Designing a minibinder against Arabidopsis flavin mononucleotide hydrolase 1

The starting design is a helical minibinder of 75 residues. It rests its first two helices and its C-terminal end against the target, chloroplastic flavin mononucleotide hydrolase 1 from Arabidopsis thaliana. Every structure here is computed, and every verdict on binding comes from assessing those models rather than from measurement.

Target sequence: ASGSCCLGSSSGDEISRKRKLPILLFDVMDTIVRDPFYQDVPAFFGMPMKQLLECKHPMVWIEFEKGLIDEEELARNFFIDGRDFDLEGLKECMRSGYSYLDGMQELLQTLAADDFEIHAFTNYPIWYNIIEDKLKLSAYLSWTFCSCIAGKRKPDPEFYLEVVGHLGVEPCDCIFIDDRPTNVKCAIEIGMGGLCFENADSLAKDLSDLGINVSVPKL

Starting binder sequence: MTPEEIARARRTLAKLDDKQVDRMIEVAKKLDSDPAVQRRQVRKILKELEEESDNEEVNEITVDDGLPLAKFALQ

A model of the two together, with the target as the first chain:
Amino acid sequence: ASGSCCLGSSSGDEISRKRKLPILLFDVMDTIVRDPFYQDVPAFFGMPMKQLLECKHPMVWIEFEKGLIDEEELARNFFIDGRDFDLEGLKECMRSGYSYLDGMQELLQTLAADDFEIHAFTNYPIWYNIIEDKLKLSAYLSWTFCSCIAGKRKPDPEFYLEVVGHLGVEPCDCIFIDDRPTNVKCAIEIGMGGLCFENADSLAKDLSDLGINVSVPKL
Amino acid sequence: MTPEEIARARRTLAKLDDKQVDRMIEVAKKLDSDPAVQRRQVRKILKELEEESDNEEVNEITVDDGLPLAKFALQ
Repeated sequence: ASGSCCLGSSSGDEISRKRKLPILLFDVMDTIVRDPFYQDVPAFFGMPMKQLLECKHPMVWIEFEKGLIDEEELARNFFIDGRDFDLEGLKECMRSGYSYLDGMQELLQTLAADDFEIHAFTNYPIWYNIIEDKLKLSAYLSWTFCSCIAGKRKPDPEFYLEVVGHLGVEPCDCIFIDDRPTNVKCAIEIGMGGLCFENADSLAKDLSDLGINVSVPKL
Repeated sequence: MTPEEIARARRTLAKLDDKQVDRMIEVAKKLDSDPAVQRRQVRKILKELEEESDNEEVNEITVDDGLPLAKFALQ
């Protein structure tokens, strides 16, 4: 009878080696942060959205989101006709328009305080730095997966596979939250959990239904 | 999007007024992941626009026109 007894084996090492699961992956625009494109940018250019869509280049923002062009190249090519515009003014318009969506700062703060590992998983250009400068999302999450750094965009499956490879986890160890159903579907197809975002209250309930109970101090 | 989808989206966009474009954008933001549901969502908004519009060109817009426009509007 080989009854091995393991004395004092539990000290300290489980914290340094143990990772709290699931890992939370968040979309940014229209999930955490208001997207200024739909109201503020047309107002900045003095035109309705129909006119903006007609005169802007169809692919230049996508290229900027992928890090394929810099902001000077964005400015030169933003409009099909090559017209000049005040790039620094547009950036200030964007900065002014960034704000947390209702309840999202508090929800992220609660999740971070409960030691969840939280990463951004976003299609956004280098201007994510403007968001960070204003709103300090890094208090709650890491800006780990940005399309402009990866050279890929959601819902390209290769981007999702890069995410799980970088994290060194199985897809089922992740829950992805995004306001776009097609982005969520791709996450689910590769084996992640996926939640389609509507608002902070419904997200808190969806997380609870998946076993993630946000600890709220009794007041 | 493909060049063909972009060209189709632009032709469809030209047929809509400013309010109709804003409504298509709101539908586009909410498009379901299921293709059958997406088509129903687009069919529904196109029917509403047709009923509200005097513009015969709006009546010519099909679901296959509306889907590329919805994707285009989110870019």

On binder helix 1, Ile6 lies against target Pro58 and Met59, Arg10 hydrogen-bonds to the backbone of target Glu54, and Leu13 meets target Lys50, Leu53 and Glu54. Target Lys50 also bonds to the backbone of binder Leu16 and touches binder Val21. Along helix 2, Asp18 meets target Pro48, Ile25 covers target Tyr38 and Met49, and Lys29 leans on the same tyrosine. In the following loop, Ser33 touches target Thr182 and Lys185. At the binder's C-terminal end, Phe72 rests on target Leu53 and Pro58, Leu74 on target Arg180, and Gln75 on target Ile62. This design begins as the current lead, and all substitutions refer to the binder.

What happens when D18F and K29I replace two charged residues of helix 2 with hydrophobic ones?

Result: The pair is predicted to impair binding severely and is dropped. The binder can no longer be placed reliably, so its new contacts are unknown. The sites beside target Pro48 and Tyr38 may suit polar residues, but either substitution could be responsible.

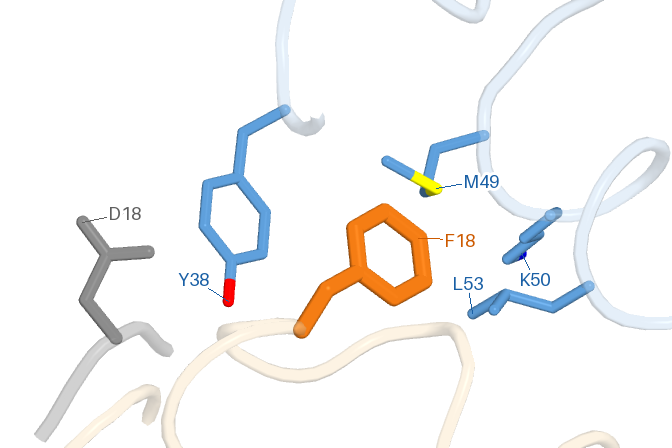
D18F with the old binder overlaid on the new pose, showing the old side chain in gray, the new in orange, and target Tyr38, Met49, Lys50 and Leu53 in blue. Throughout, dashed lines are the polar contacts of just the one model drawn; the text follows the consensus of the predictions, so the two can differ.

How does the design fare with R10H in helix 1, plus D18W and I25V in helix 2?

Result: Predicted binding is greatly impaired, and the starting design stays. Again no trustworthy pose emerges. Histidine may fall short of the target Glu54 backbone that arginine reaches, and both designs so far put a large ring at binder position 18, though neither isolates it.

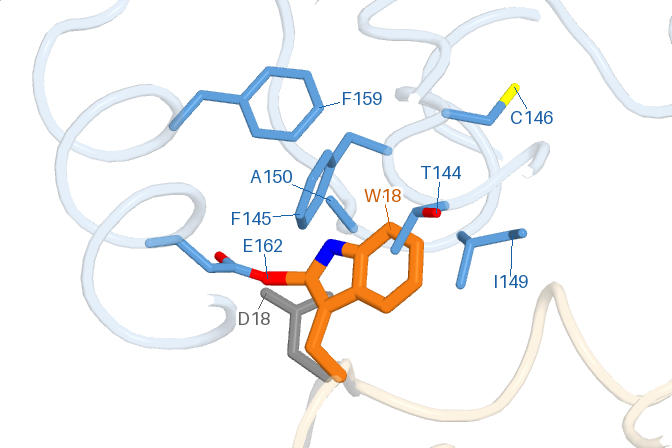
D18W with the old binder overlaid on the new pose, alongside target residues including Phe145, Ile149 and Phe159.

What about R10Q and N18D's reverse, D18N, together with S33A in the loop after helix 2?

Result: This design is predicted to improve binding and becomes the current lead, carrying all three substitutions forward. Binder Gln10 gives up the bond to target Glu54 and only grazes target Ile80, while binder Asn18 and Ala33 keep their predecessors' partners. The backbones of binder Leu13 and Ala14 gain hydrogen bonds to target Lys50. Carbonyls at the end of a helix suit a lysine's positive charge, which may explain the gain.

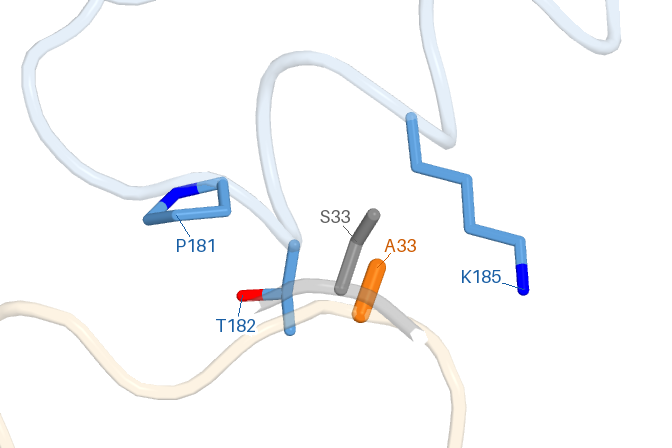
S33A beside target Pro181, Thr182 and Lys185.

Does it matter if N18D restores the aspartate, alongside E26A in helix 2 and A73V in helix 5?

Result: Predicted binding is about the same, so the current lead stays. Binder Asp18 still meets target Pro48, position 26 remains off the interface, and Val73 sits more firmly on target Leu53. New polar contacts, including a salt bridge from binder Lys29 to target Asp30, may be offset by the lost bond between binder Leu13 and target Lys50.

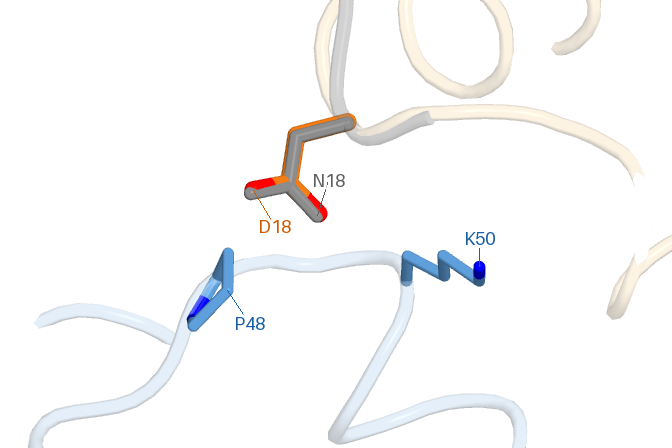
N18D beside target Pro48 and Lys50.

What follows from I25L in helix 2, with F72Y and L74M near the C-terminus?

Result: The models show little change in binding, and none of the three is kept. Binder Tyr72 hydrogen-bonds to the backbone of target Leu53, and the Met74 backbone bonds to target Arg180. Binder Leu25 keeps target Met49 but leaves Tyr38. Extra hydrogen bonds need not help, since they often replace bonds to water.

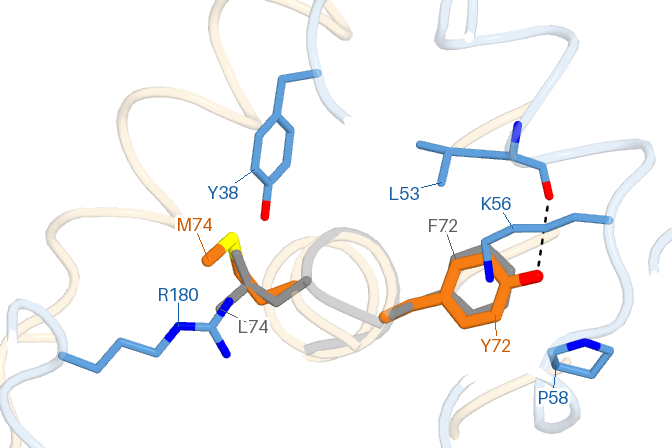
F72Y and L74M among target Tyr38, Leu53, Lys56, Pro58 and Arg180.

Suppose helix 2 takes N18D and the smaller side chain of I25V?

Result: Binding is predicted to hold roughly level, leaving the current lead in place. Binder Val25 keeps target Tyr38 but loses Met49, and binder Gln75 gains a bond to target Arg153. Binder Leu13 and Ala14 lose their bonds to target Lys50, so those bonds alone probably do not explain the earlier gain.

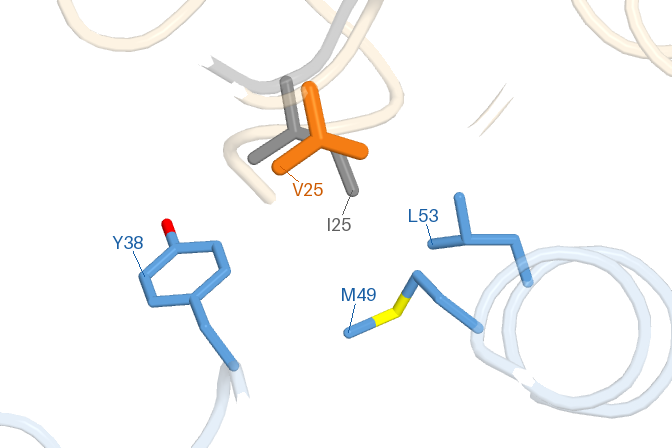
I25V beside target Tyr38, Met49 and Leu53.

What do R11A in helix 1 and L49F in helix 3 do?

Result: They are predicted to improve binding slightly, and both join the current lead. Neither position contacts the target consistently, before or after. Binder Ala33 gains contact with target Pro181 and a backbone bond to target Lys185, so the effect may be an indirect shift in how the binder sits.

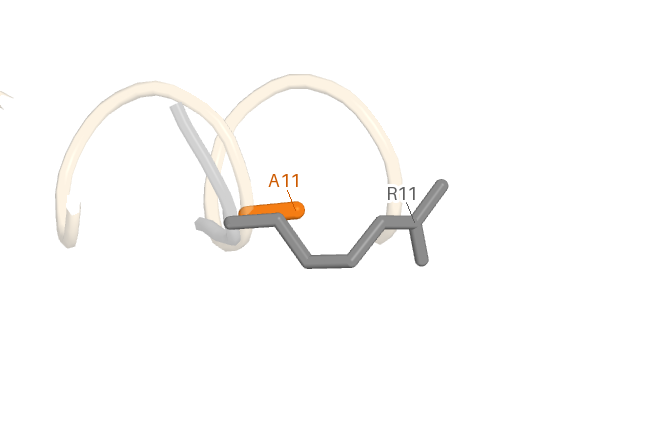
R11A, with no target residue near enough to draw.

How does N18D fare when paired with D32P in the loop after helix 2?

Result: Predicted binding barely moves, and the pair is set aside. Binder position 32 only skims target Pro181 with either residue, and Asp18 keeps target Pro48. Binder Ala33 loses its newly gained contacts at little apparent cost.

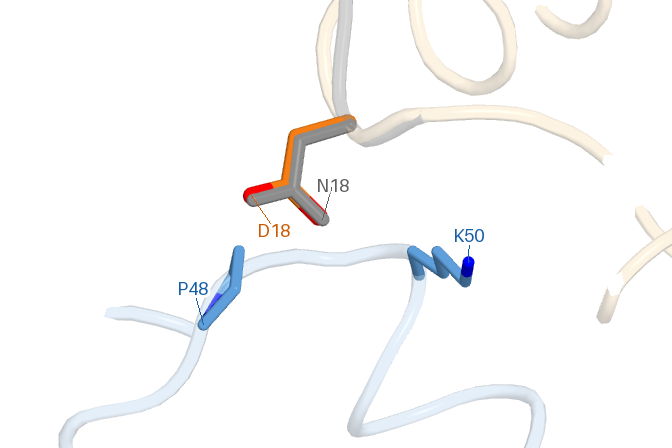
N18D near target Pro48 and Lys50.

What if A33S restores the loop serine while Q75H changes the terminal residue?

Result: There is no clear change in predicted binding, and the current lead stands. Binder Gln75 touches target Phe37 and bonds to target Arg153, whereas His75 lies against target Phe37, Tyr38 and Trp61, hydrogen-bonding to the latter two. Binder Ser33 loses the backbone bond to target Lys185. The effects may cancel, or both may be small.

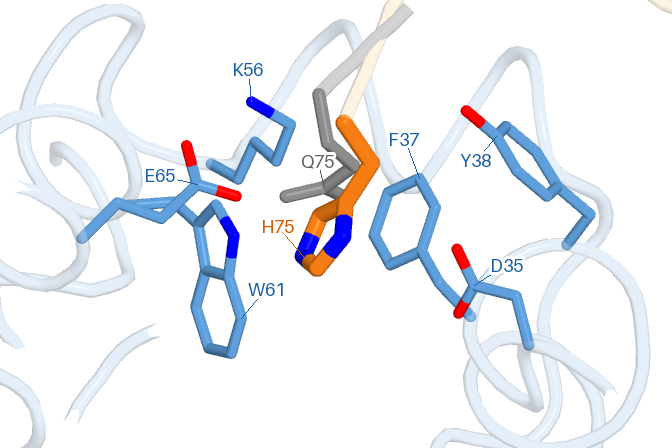
Q75H among target residues including Phe37, Tyr38 and Trp61.

How does the interface respond to larger side chains, I25F in helix 2 and A33T in the loop?

Result: These are predicted to impair binding greatly and are discarded. Binder Phe25 adds target Phe37 to its partners, and Thr33 touches target Pro181, Thr182 and Lys185. However, binder Ala14 and Leu16 lose their backbone bonds to target Lys50, and Ile6 loses target Met59. Added bulk at either site may push the binder out of position.

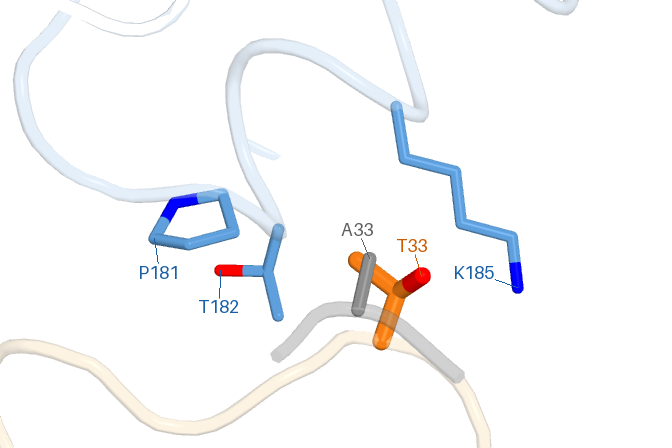
A33T beside target Pro181, Thr182 and Lys185.

What comes of turning two leucines aromatic, with L13F in helix 1 and L74W in the tail?

Result: Modelled binding is impaired, so both leucines stay. Binder Phe13 touches target Lys50, Leu53 and Glu54 but lacks the backbone bond to that lysine, and Trp74 leaves target Arg180 for Leu53. Binder Ile6 loses target Pro58 and Met59, and Ile25 loses target Met49, suggesting that one or both rings disturb the hydrophobic fit.

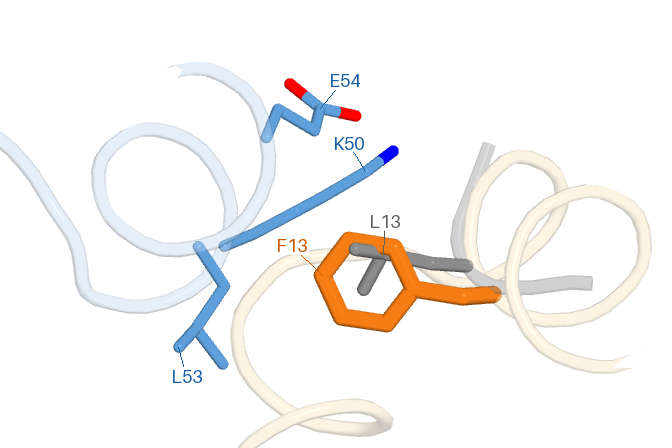
L13F beside target Lys50, Leu53 and Glu54.

Does anything change when the loop substitution D32P accompanies N59K and E60G in helix 4?

Result: Binding is expected to stay much the same, and nothing is carried forward. Binder Pro32 only brushes target Pro181, while positions 59 and 60 have no lasting contact with the target in either design.

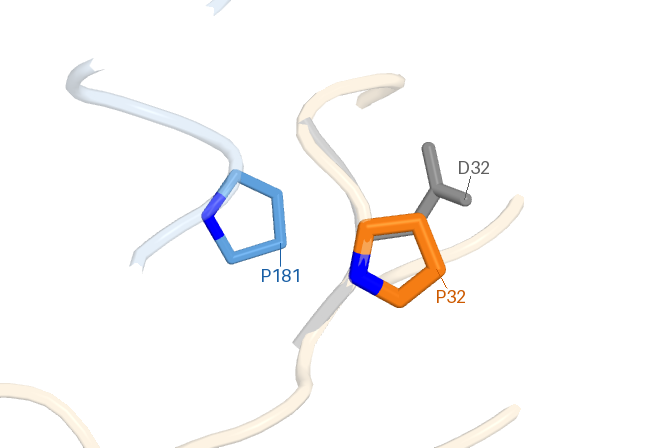
D32P beside target Pro181.

And if N59K comes instead with R43Q in helix 3?

Result: This pair is predicted to improve binding, and both enter the current lead. Neither position engages the target steadily, so direct contacts do not explain the gain. Elsewhere, binder Leu13 regains packing against target Lys50, and the Gln75 backbone bonds to target Tyr38. R43Q is the new ingredient, but it is never tested alone.

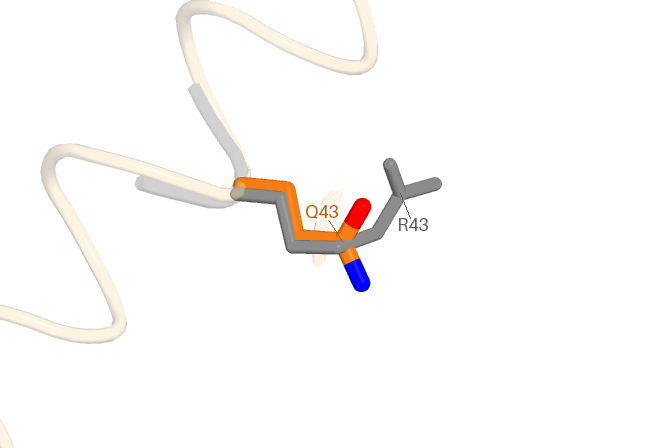
R43Q, with no target residue within drawing distance.

What is the effect of two new leucines, Q10L in helix 1 and A73L in helix 5?

Result: The prediction is impaired binding, and neither is kept. Like the residues they replace, both leucines make only glancing contact, so they probably add hydrophobic surface without burying much of it. Binder Gln75 also loses its contact with target Trp61 and its bond to target Tyr38.

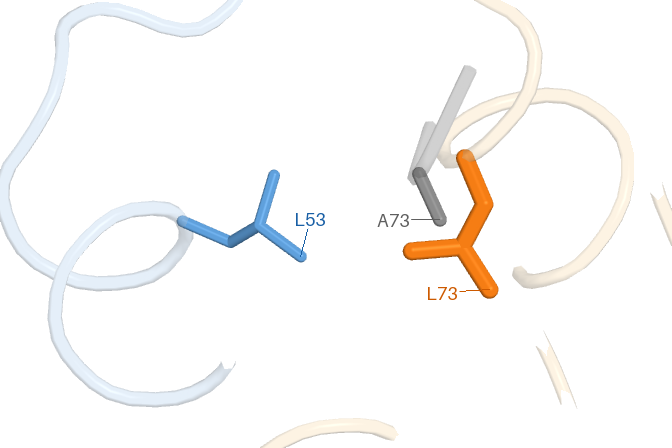
A73L beside target Leu53.

How do V21P and K29L in helix 2 fare together with Q75S at the terminus?

Result: They are predicted to impair binding severely, and the current lead is retained. The model finds no dependable placement. The old residues touch target Lys50, Tyr38, Phe37 and Trp61, so several contacts are at risk at once. Proline may also distort the helix, and this is another design in which binder Lys29 turns hydrophobic.

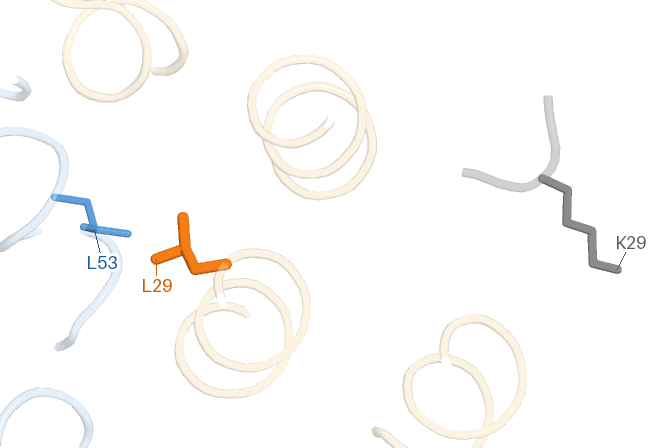
K29L with the old binder overlaid on the new pose, alongside target Leu53.

What happens with the longer amide of N18Q in helix 2, combined with L74W in the tail?

Result: Binding is predicted to be impaired, and both are dropped. Binder Gln18 reaches target Lys50 as well as Pro48, and Trp74 adds target Tyr38 and Asp179 to its contact with Arg180. Yet binder Leu13 and Ala14 lose their hold on target Lys50. Both designs containing Trp74 lose contacts on helix 1, which casts suspicion on the tryptophan without isolating it.

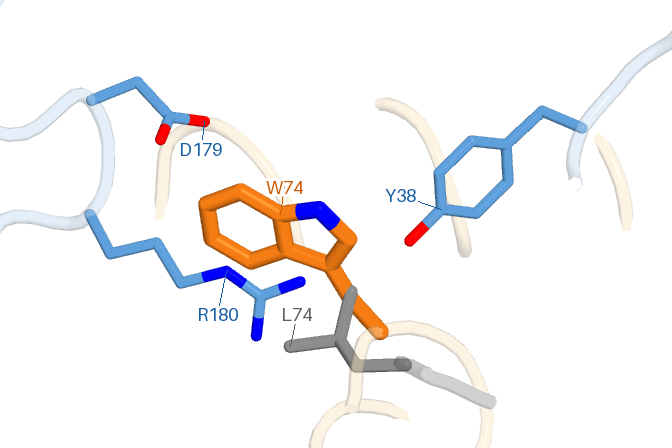
L74W beside target Tyr38, Asp179 and Arg180.

The best design overall carries R10Q, R11A, D18N, S33A, R43Q, L49F and N59K, which together are predicted to improve binding greatly over the start, with a confidently modelled interface.

Final binder sequence: MTPEEIARAQATLAKLDNKQVDRMIEVAKKLDADPAVQRRQVQKILKEFEEESDNEEVKEITVDDGLPLAKFALQ

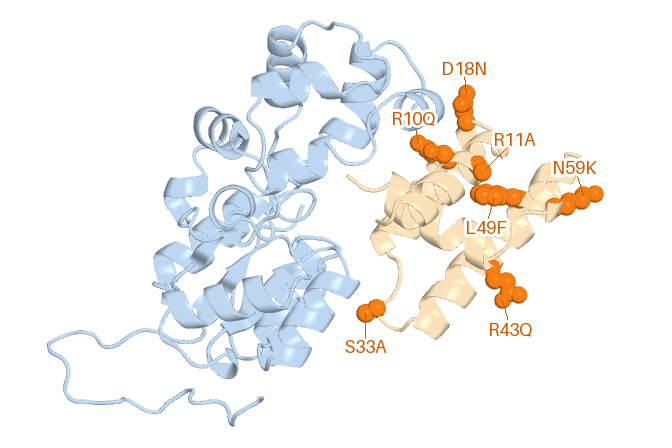
The whole final complex, with the target pale blue, the binder pale orange, and side chains that differ from the start as orange spheres.

The predictions favor a binder that keeps its hydrophobic face: Ile6, Leu13, Ile25 and Phe72 cover target Tyr38, Met49, Leu53, Pro58 and Met59. Target Lys50 rests against binder Leu13 and Val21 and bonds to the backbones of Ala14 and Leu16. At the edges, the models favor a short polar residue at binder position 18, a small one at 33, lysine at 29, leucine or methionine at 74, and glutamine or histidine at 75 against target Phe37 and Trp61. Leucine or valine at binder position 25 and tyrosine at 72 appear tolerated, and substitutions away from the interface can help.

The predictions disfavor aromatic rings at binder positions 13, 18, 25 and 74, hydrophobic replacements for Lys29, proline at 21, threonine at 33, and leucines at 10 and 73, although each is tested only alongside other substitutions. In these models, the target is better served by modest side chains that preserve the overall fit than by large ones that add local contacts.